# Side-chain replacements in a minibinder against a Mucorales glutamine amidohydrolase

Target, protein N-terminal glutamine amidohydrolase from Mucorales: MNHLNQSEPLNLAKQDLIYTRCYCEENIYMLCKLISEKDEPSLEFCNVVFISNPNKTIPVWSQTACVDAYPVVWDYHVILYYYDNVRSVVYDFDSILPFPCASEEYVKKSFYPNLVIPDMFKRYSRLIPAVDYLRGFASDRSHMLKDGLYHAPPPTYPAIKTPKNTMNLPEYIDMEYTVDPIYGVVVDENTFFKALQYRT

Starting binder, 78 residues: MKELAQLIIAFIIYIAGLARALYSHYRGEMDEEEYEEYKEEIREGVKEYYEEIKDYLKEVDEELGEEDEEFYDKLFKR

Folding the sequences together gives this model.
């Protein structure tokens, strides 16, 4: 049995990665950017996953923000999924689980797949090829502003923009509609788990 | 899966959902009408799962042939 082959497929050291608390979409963007610069062929195995629902109420366990046995209920959450037909792992900067974490362990401990989740809290996922995320994502961080003040200190690097967009974060979070193929596809949770190679 | 564990975890999810609602309203992400509707939905869910937990525990006590009113009171006073 070789259970150790779920180690770090991208040779990344978490402490060297760019991280800004409360900006998970940008943390994953910067991770994809680093992969594109250091190991560009591996980018094809990477998919960005936005997790949300129409109510903006998705429960996730095993998060740094969890208190005791309670899940944290996020409005949305963003992770990176790597799958090269040999290794299936998840990178979640805000998880207490290994970085990266084997997909089976991540699903079991973060989502409790055998539980019936109340409809109000059911999770949906948008899967976006990492290359498309790098090409399309833009945020002016306006979602974090209230009366001219940020709810959490923004990243120290310039806001991510494209020639055509300064803020399209809502298009990634919206689980009911997809306006353009660059935003990937929305799937229900069972389909998402199958994509992560999780056995029911 | 344990039926009681599923009911308790659903109840916990609703409580965590209340924390999310409070935070979102504080940040100005919800107006007062959205916030009140959200709280109402959470309260309905909390009430529903509270009643289901209570009914489940009563059914278990009847199957064991012994009933403990104090046990029910302790469970649902929180």
């Amino acid at each position: 049995m070789n259970h150790l082959n779920q180690s770090e497929p991208l040779n990344l050291a978490k402490q060297d990665l760019i991280y800004t608390r409360c900006y998970c979409e940008e943390n994953i963007y910067m991770l994809c950017k680093l992969i594109s610069e250091k190991d560009e062929p591996s980018l094809e195995f990477c998919n960005v996953v936005f997790i949300s629902n129409p109510n903006k109420t998705i429960p996730v366990w095993s998060q740094t923000a969890c208190v005791d046995a309670y899940p944290v209920v996020w409005d949305y959450h963003v992770i990176l999924y790597y799958y090269d037909n040999v290794r299936s792992v998840v990178y979640d900067f805000d998880s207490i689980l290994p970085f990266p974490c084997a997909s089976e362990e991540y699903v079991k401990k973060s989502f409790y797949p055998n539980l019936v989740i109340p409809d109000m809290f059911k999770r949906y996922s948008r899967l976006i090829p990492a290359v498309d995320y790098l090409r399309g994502f833009a945020s002016d961080r306006s979602h974090m502003l209230k009366d001219g003040l940020y709810h959490a200190p923004p990243p120290t690097y310039p806001a991510i923009k494209t020639p055509k967009n300064t803020m399209n974060l809502p298009e990634y979070i919206d689980m009911e509609y997809t306006v353009d193929p660059i935003y990937g596809v929305v799937v229900d949770e069972n389909t998402f788990f199958k994509a992560l190679q999780y056995r029911t | 899966m344990k039926e009681l564990a599923q009911l308790i975890i659903a109840f916990i999810i609703y409580i965590a959902g209340l924390a999310r609602a409070l935070y979102s309203h504080y940040r100005g992400e919800m107006d007062e009408e959205e916030y009140e509707e959200y709280k109402e939905e959470i309260r309905e869910g909390v009430k529903e799962y509270y009643e289901e937990i209570k009914d489940y525990l009563k059914e278990v006590d009847e199957e064991l042939g012994e009933e403990d009113e104090e046990f029910y009171d302790k469970l649902f006073k929180r």

The site on the target comprised helical M120 and F121, strand residues P59, V73 and W74, and loops bearing W61, Y70, P71, L115 to P118 and H151. The binder's first helix made most of the starting contacts, with a few from its second. All structures and binding effects described here, however plausible, were computed rather than measured.

## Round 1

Following I to F at position 9, G to Y at 17 and E to I at 29, the binder was predicted to bind far more weakly. Binder I9 had rested on target W61 and L115, G17 had grazed target V73 and F121, and E29 had lain near the like-charged target D75. The variant had no reliable placement, leaving the cause unclear.

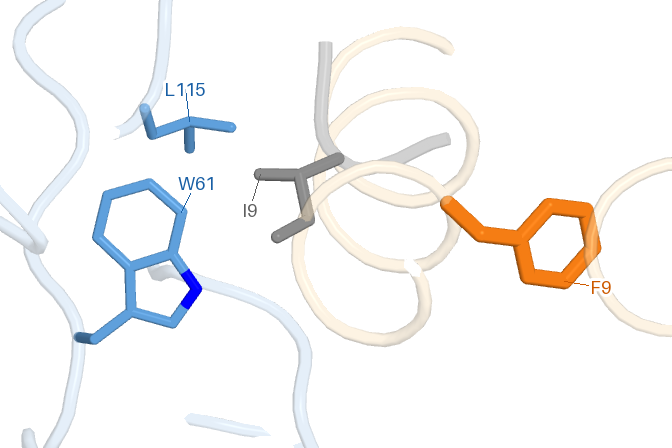
I to F at position 9 beside target W61 and L115, with the old side chain gray, the new one orange and target residues blue. Here and below, any dashes link polar atoms that lie close in one sampled model; the description keeps to bonds found in a majority of the models.

## Round 2

G to N at position 45 and Y to F at 49 sharply lowered predicted affinity. Binder G45 had made no lasting contact, while Y49 had leaned on target P118. The second replacement removed only a hydroxyl, but without a dependable modelled complex neither could be blamed.

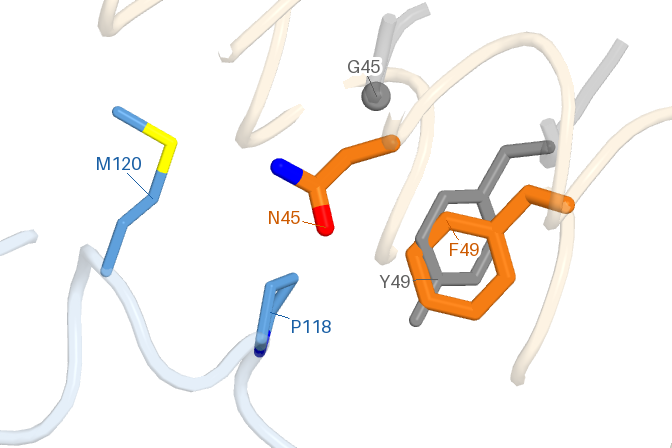
Y to F at position 49 and G to N at 45, with target P118 and M120.

## Round 3

Our model estimated that Q to N at position 6 and E to I at 29 diminished binding. The first shortened a side chain that had touched target L115. The second removed a possible repulsion from target D75, with no net benefit. The new contacts could not be established.

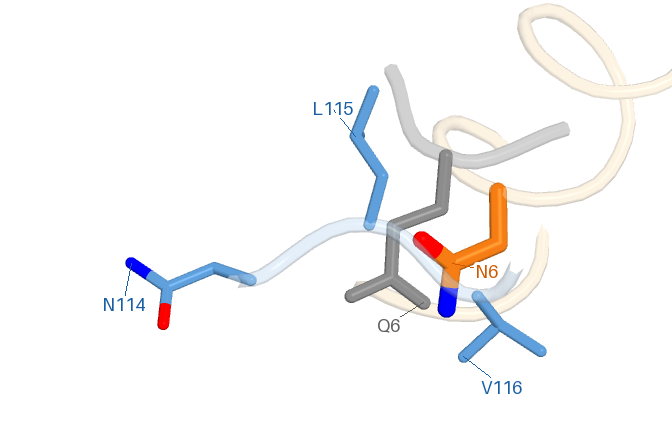
Q to N at position 6, with target N114, L115 and V116.

## Round 4

Following A to K at position 10, Y to M at 14 and A to F at 16, predicted binding was much weaker. Binder A10 and A16 had sat against target P118 and P71, respectively, and Y14 against target P118 and F121. Larger residues may have crowded the prolines, although no trustworthy structure emerged to show this.

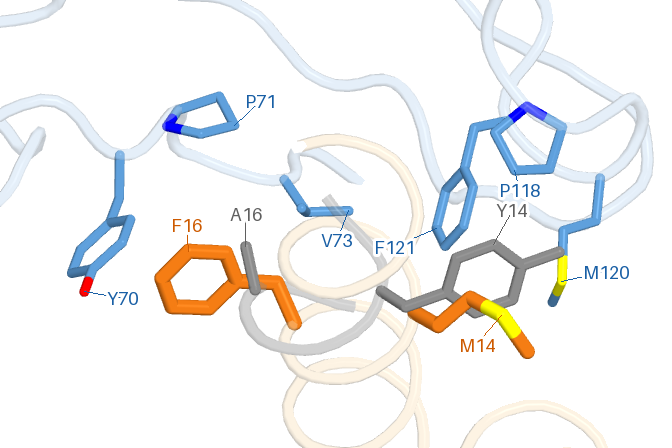
A to F at position 16 and Y to M at 14, with target Y70, P71, V73, P118, M120 and F121.

## Round 5

R to E at position 43 and Y to F at 49 reduced predicted affinity. The charge reversal affected a binder residue with no persistent target contact, while the other replacement altered the ring beside target P118. The binding arrangement was uncertain and offered no explanation.

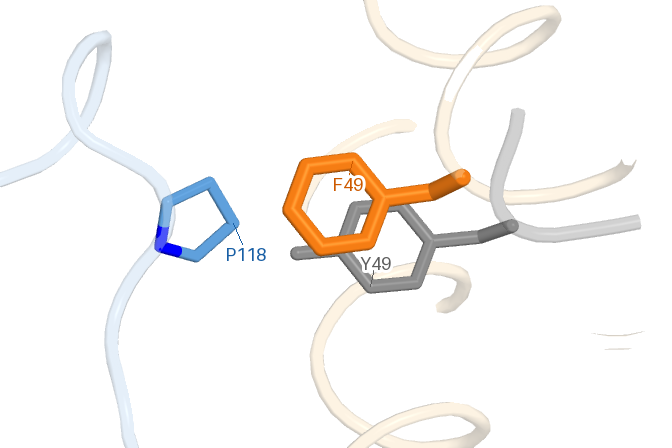
Y to F at position 49, next to target P118.

## Round 6

The model estimated that Y to F at position 49 and F to A at 71 weakened binding. Binder Y49 had met target P118, whereas binder F71 lay outside the interface. Losing the latter's ring might have loosened the binder's own fold, but the variant could not be positioned with confidence.

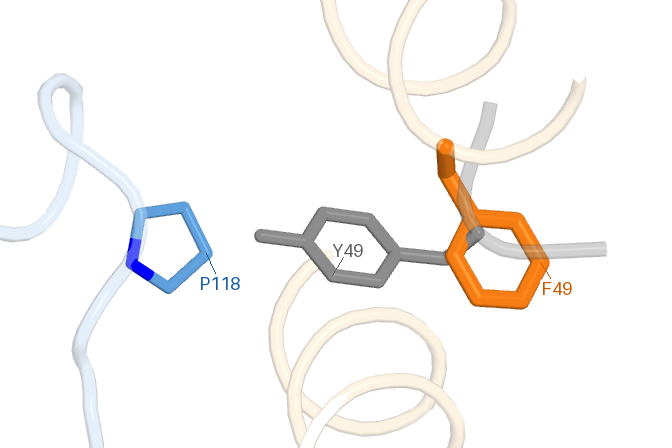
Target P118 beside the Y to F replacement at position 49.

## Round 7

Following I to F at position 12 and G to A at 28, the binder was expected to bind far less strongly. Binder I12 had lain against target Y70, and loop residue G28 had brushed target K146. Extra bulk or a stiffer loop could have interfered, but no credible complex was obtained. The starting sequence remained the best design so far.

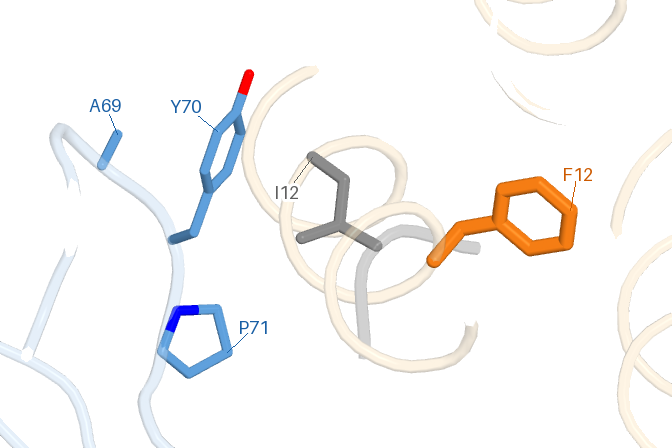
I to F at position 12, with target A69, Y70 and P71.

## Round 8

I to K at position 12, G to Y at 17 and Y to L at 38 greatly raised predicted affinity. Where glycine had only skimmed target V73 and F121, binder Y17 pressed against both, plus T57 and M120, plausibly filling vacant space. Binder K12 kept the contact with target Y70, probably through its hydrocarbon stem. Binder L38 gave up its predecessor's contacts with target T57 and M120.

Elsewhere, binder I13 reached target I117, Y14 reached target M120, and R20 gained a hydrogen bond to the target's K56 backbone. Packing against target W74 and H151 was lost, as was binder E29's proximity to target D75. Y17 was an appealing explanation, but it was not isolated and had also appeared in the unsuccessful round 1. All three replacements were carried forward.

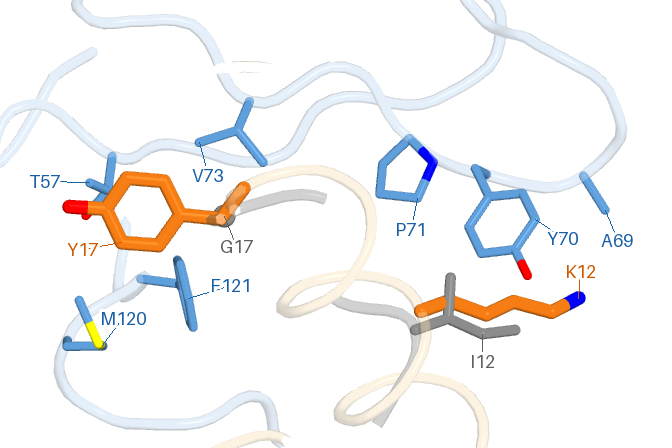
G to Y at position 17 and I to K at 12, with target T57, Y70, V73, M120 and F121.

## Round 9

Our model estimated that I to V at position 15, R to K at 20 and R to E at 27 diminished binding relative to the best design so far. Binder V15 still met target Y70. K20 stayed against target V73 but lacked arginine's hydrogen bonds to the K56 and V73 backbones, and E27 lost the bond to the target's H151 backbone. Binder Y49 also left target P118. Arginine's long reach and multiple donor groups probably suited these backbone sites better.

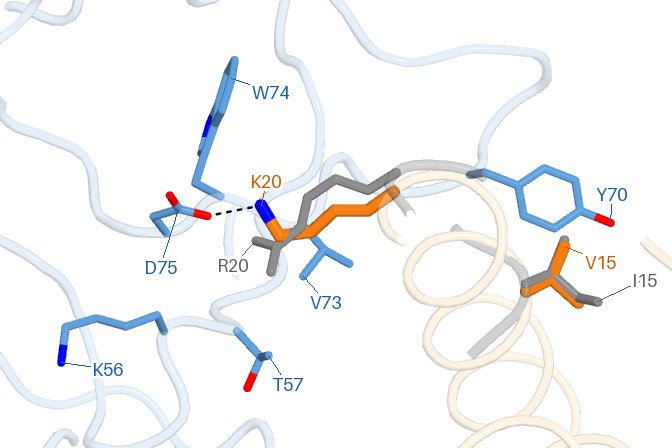
R to K at position 20 and I to V at 15, with target K56, Y70 and V73.

## Round 10

Following Q to N at position 6 and G to N at 45, the binder was predicted to bind more strongly. Binder Q6 had rested on target L115; the shorter N6 instead touched target V116 and hydrogen-bonded to its backbone. Binder I9 gained target I117, Y49 slipped from target P118, and position 45 still made no lasting contact.

The new bond may have helped, although both replacements had appeared in poorer variants in rounds 2 and 3, so context evidently mattered. Both were retained in the best design so far.

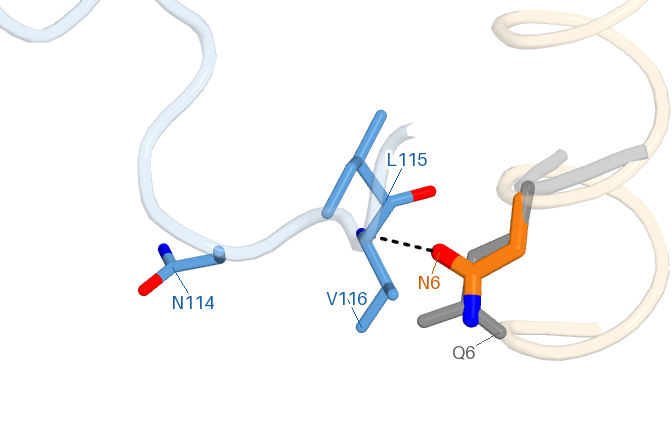
Q to N at position 6, beside target N114, L115 and V116.

## Round 11

E to I at position 29 and Y to F at 49 lowered predicted affinity. In the best design so far, binder E29 touched and hydrogen-bonded to target H151. Isoleucine preserved the touch, but its nonpolar side chain could not supply the bond, a plausible source of the loss. Either ring at binder position 49 only grazed target P118.

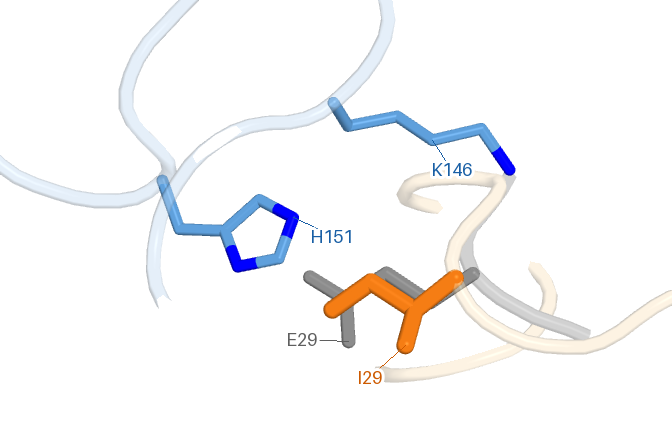
E to I at position 29, with target K146 and H151.

## Round 12

The model estimated that Y to V at position 17, E to N at 29 and Y to N at 49 greatly diminished binding. Binder V17 retained target V73 and F121 but fell short of T57 and M120. N29 hardly reached target K146 and H151, forfeiting the hydrogen bond, and N49 left the target. Binder Y14 also lost target M120, and R27 its bond to target H151. The smaller side chains apparently weakened two patches at once.

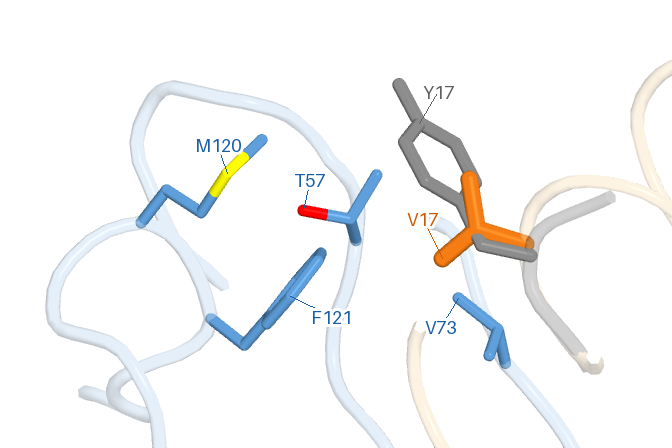
Y to V at position 17, with target T57, V73, M120 and F121.

## Round 13

Following A to T at position 5, I to L at 15 and Y to F at 49, predicted binding was far weaker. Binder T5 sat more fully on target L115, L15 kept target Y70, and F49 had no stable contact. Meanwhile, binder N6 lost its packing on target V116, and I9 lost target I117. Threonine may have nudged this end of the helix, though these modest shifts did not clearly explain so large a drop.

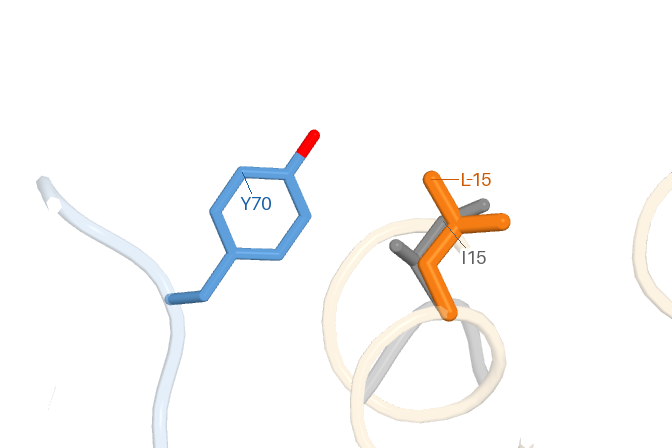
I to L at position 15, next to target Y70.

## Round 14

I to F at position 9 and Y to F at 49 decreased predicted affinity. Binder I9 had nestled among target W61, Y112, L115 and I117. Phenylalanine kept all but I117, suggesting that a flat ring fitted less well than a branched chain. Binder N6 gained target L115, while position 49 remained marginal to target P118.

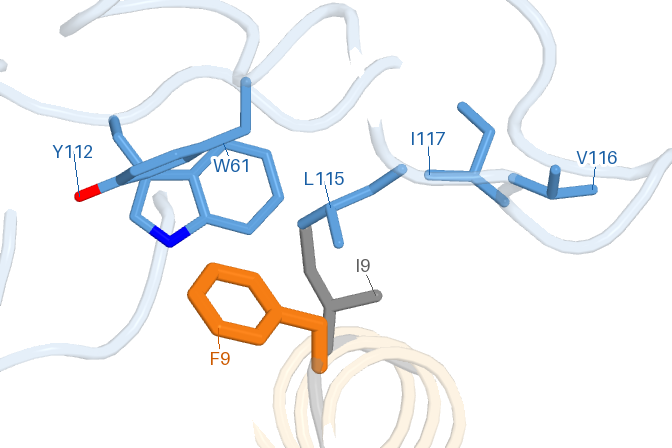
I to F at position 9, with target W61, Y112, L115, V116 and I117.

## Round 15

Our model estimated that K to S at position 2, N to Y at 6 and Y to F at 14 diminished binding. Binder S2 lost lysine's faint contact with target N114 and L115. Y6 spread across target V116, I117 and P118 but lacked the backbone hydrogen bond. F14 kept target M120 and F121 while losing P118, and binder I9 lost target Y112 and I117. The added ring may have displaced useful contacts.

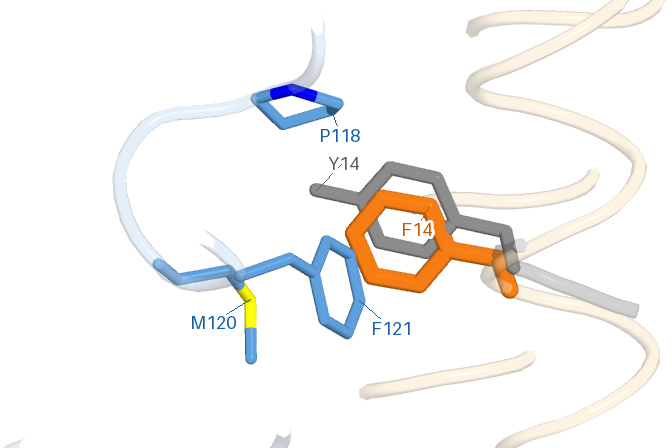
Y to F at position 14, with target P118, M120 and F121.

## Final design and target preferences

The best design overall came from round 10: MKELANLIIAFKIYIAYLARALYSHYRGEMDEEEYEELKEEIRENVKEYYEEIKDYLKEVDEELGEEDEEFYDKLFKR

It carried N6, K12, Y17, L38 and N45, had a confidently modelled interface, and was predicted to bind far more strongly than the starting binder.

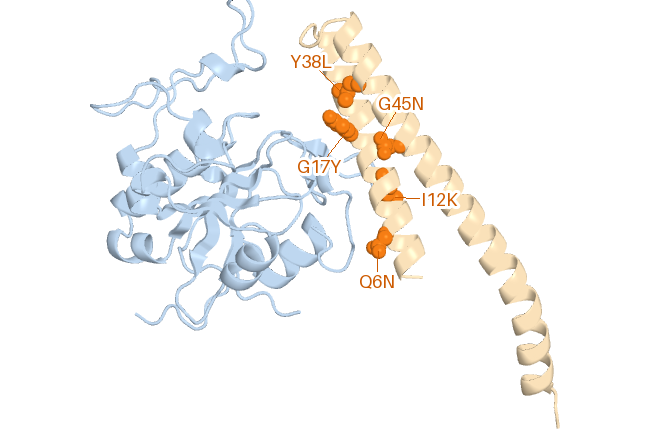
The final complex, with the target pale blue, the binder pale orange and side chains that differ from the start as orange spheres.

Because replacements always came in groups, individual preferences remain inferences. The predictions favored a hydrophobic face on the binder's first helix: branched I9 and I13 around target W61 and I117, aromatic Y14 and Y17 against target M120 and F121, small A10 and A16 against the target's prolines, and K12 and I15 beside target Y70. Around this face they favored hydrogen bonds, from binder N6 to the target's V116 backbone, R20 to its K56 and V73 backbones, R27 and E29 to its H151, and the G28 backbone to its K146.

The predictions disfavored variants with rings at binder positions 6, 9, 12 or 16, a small residue at 17, or lost hydrogen bonds at 20, 27 and 29. Every variant that replaced binder Y49 also fared worse, although its marginal final contact did not explain why.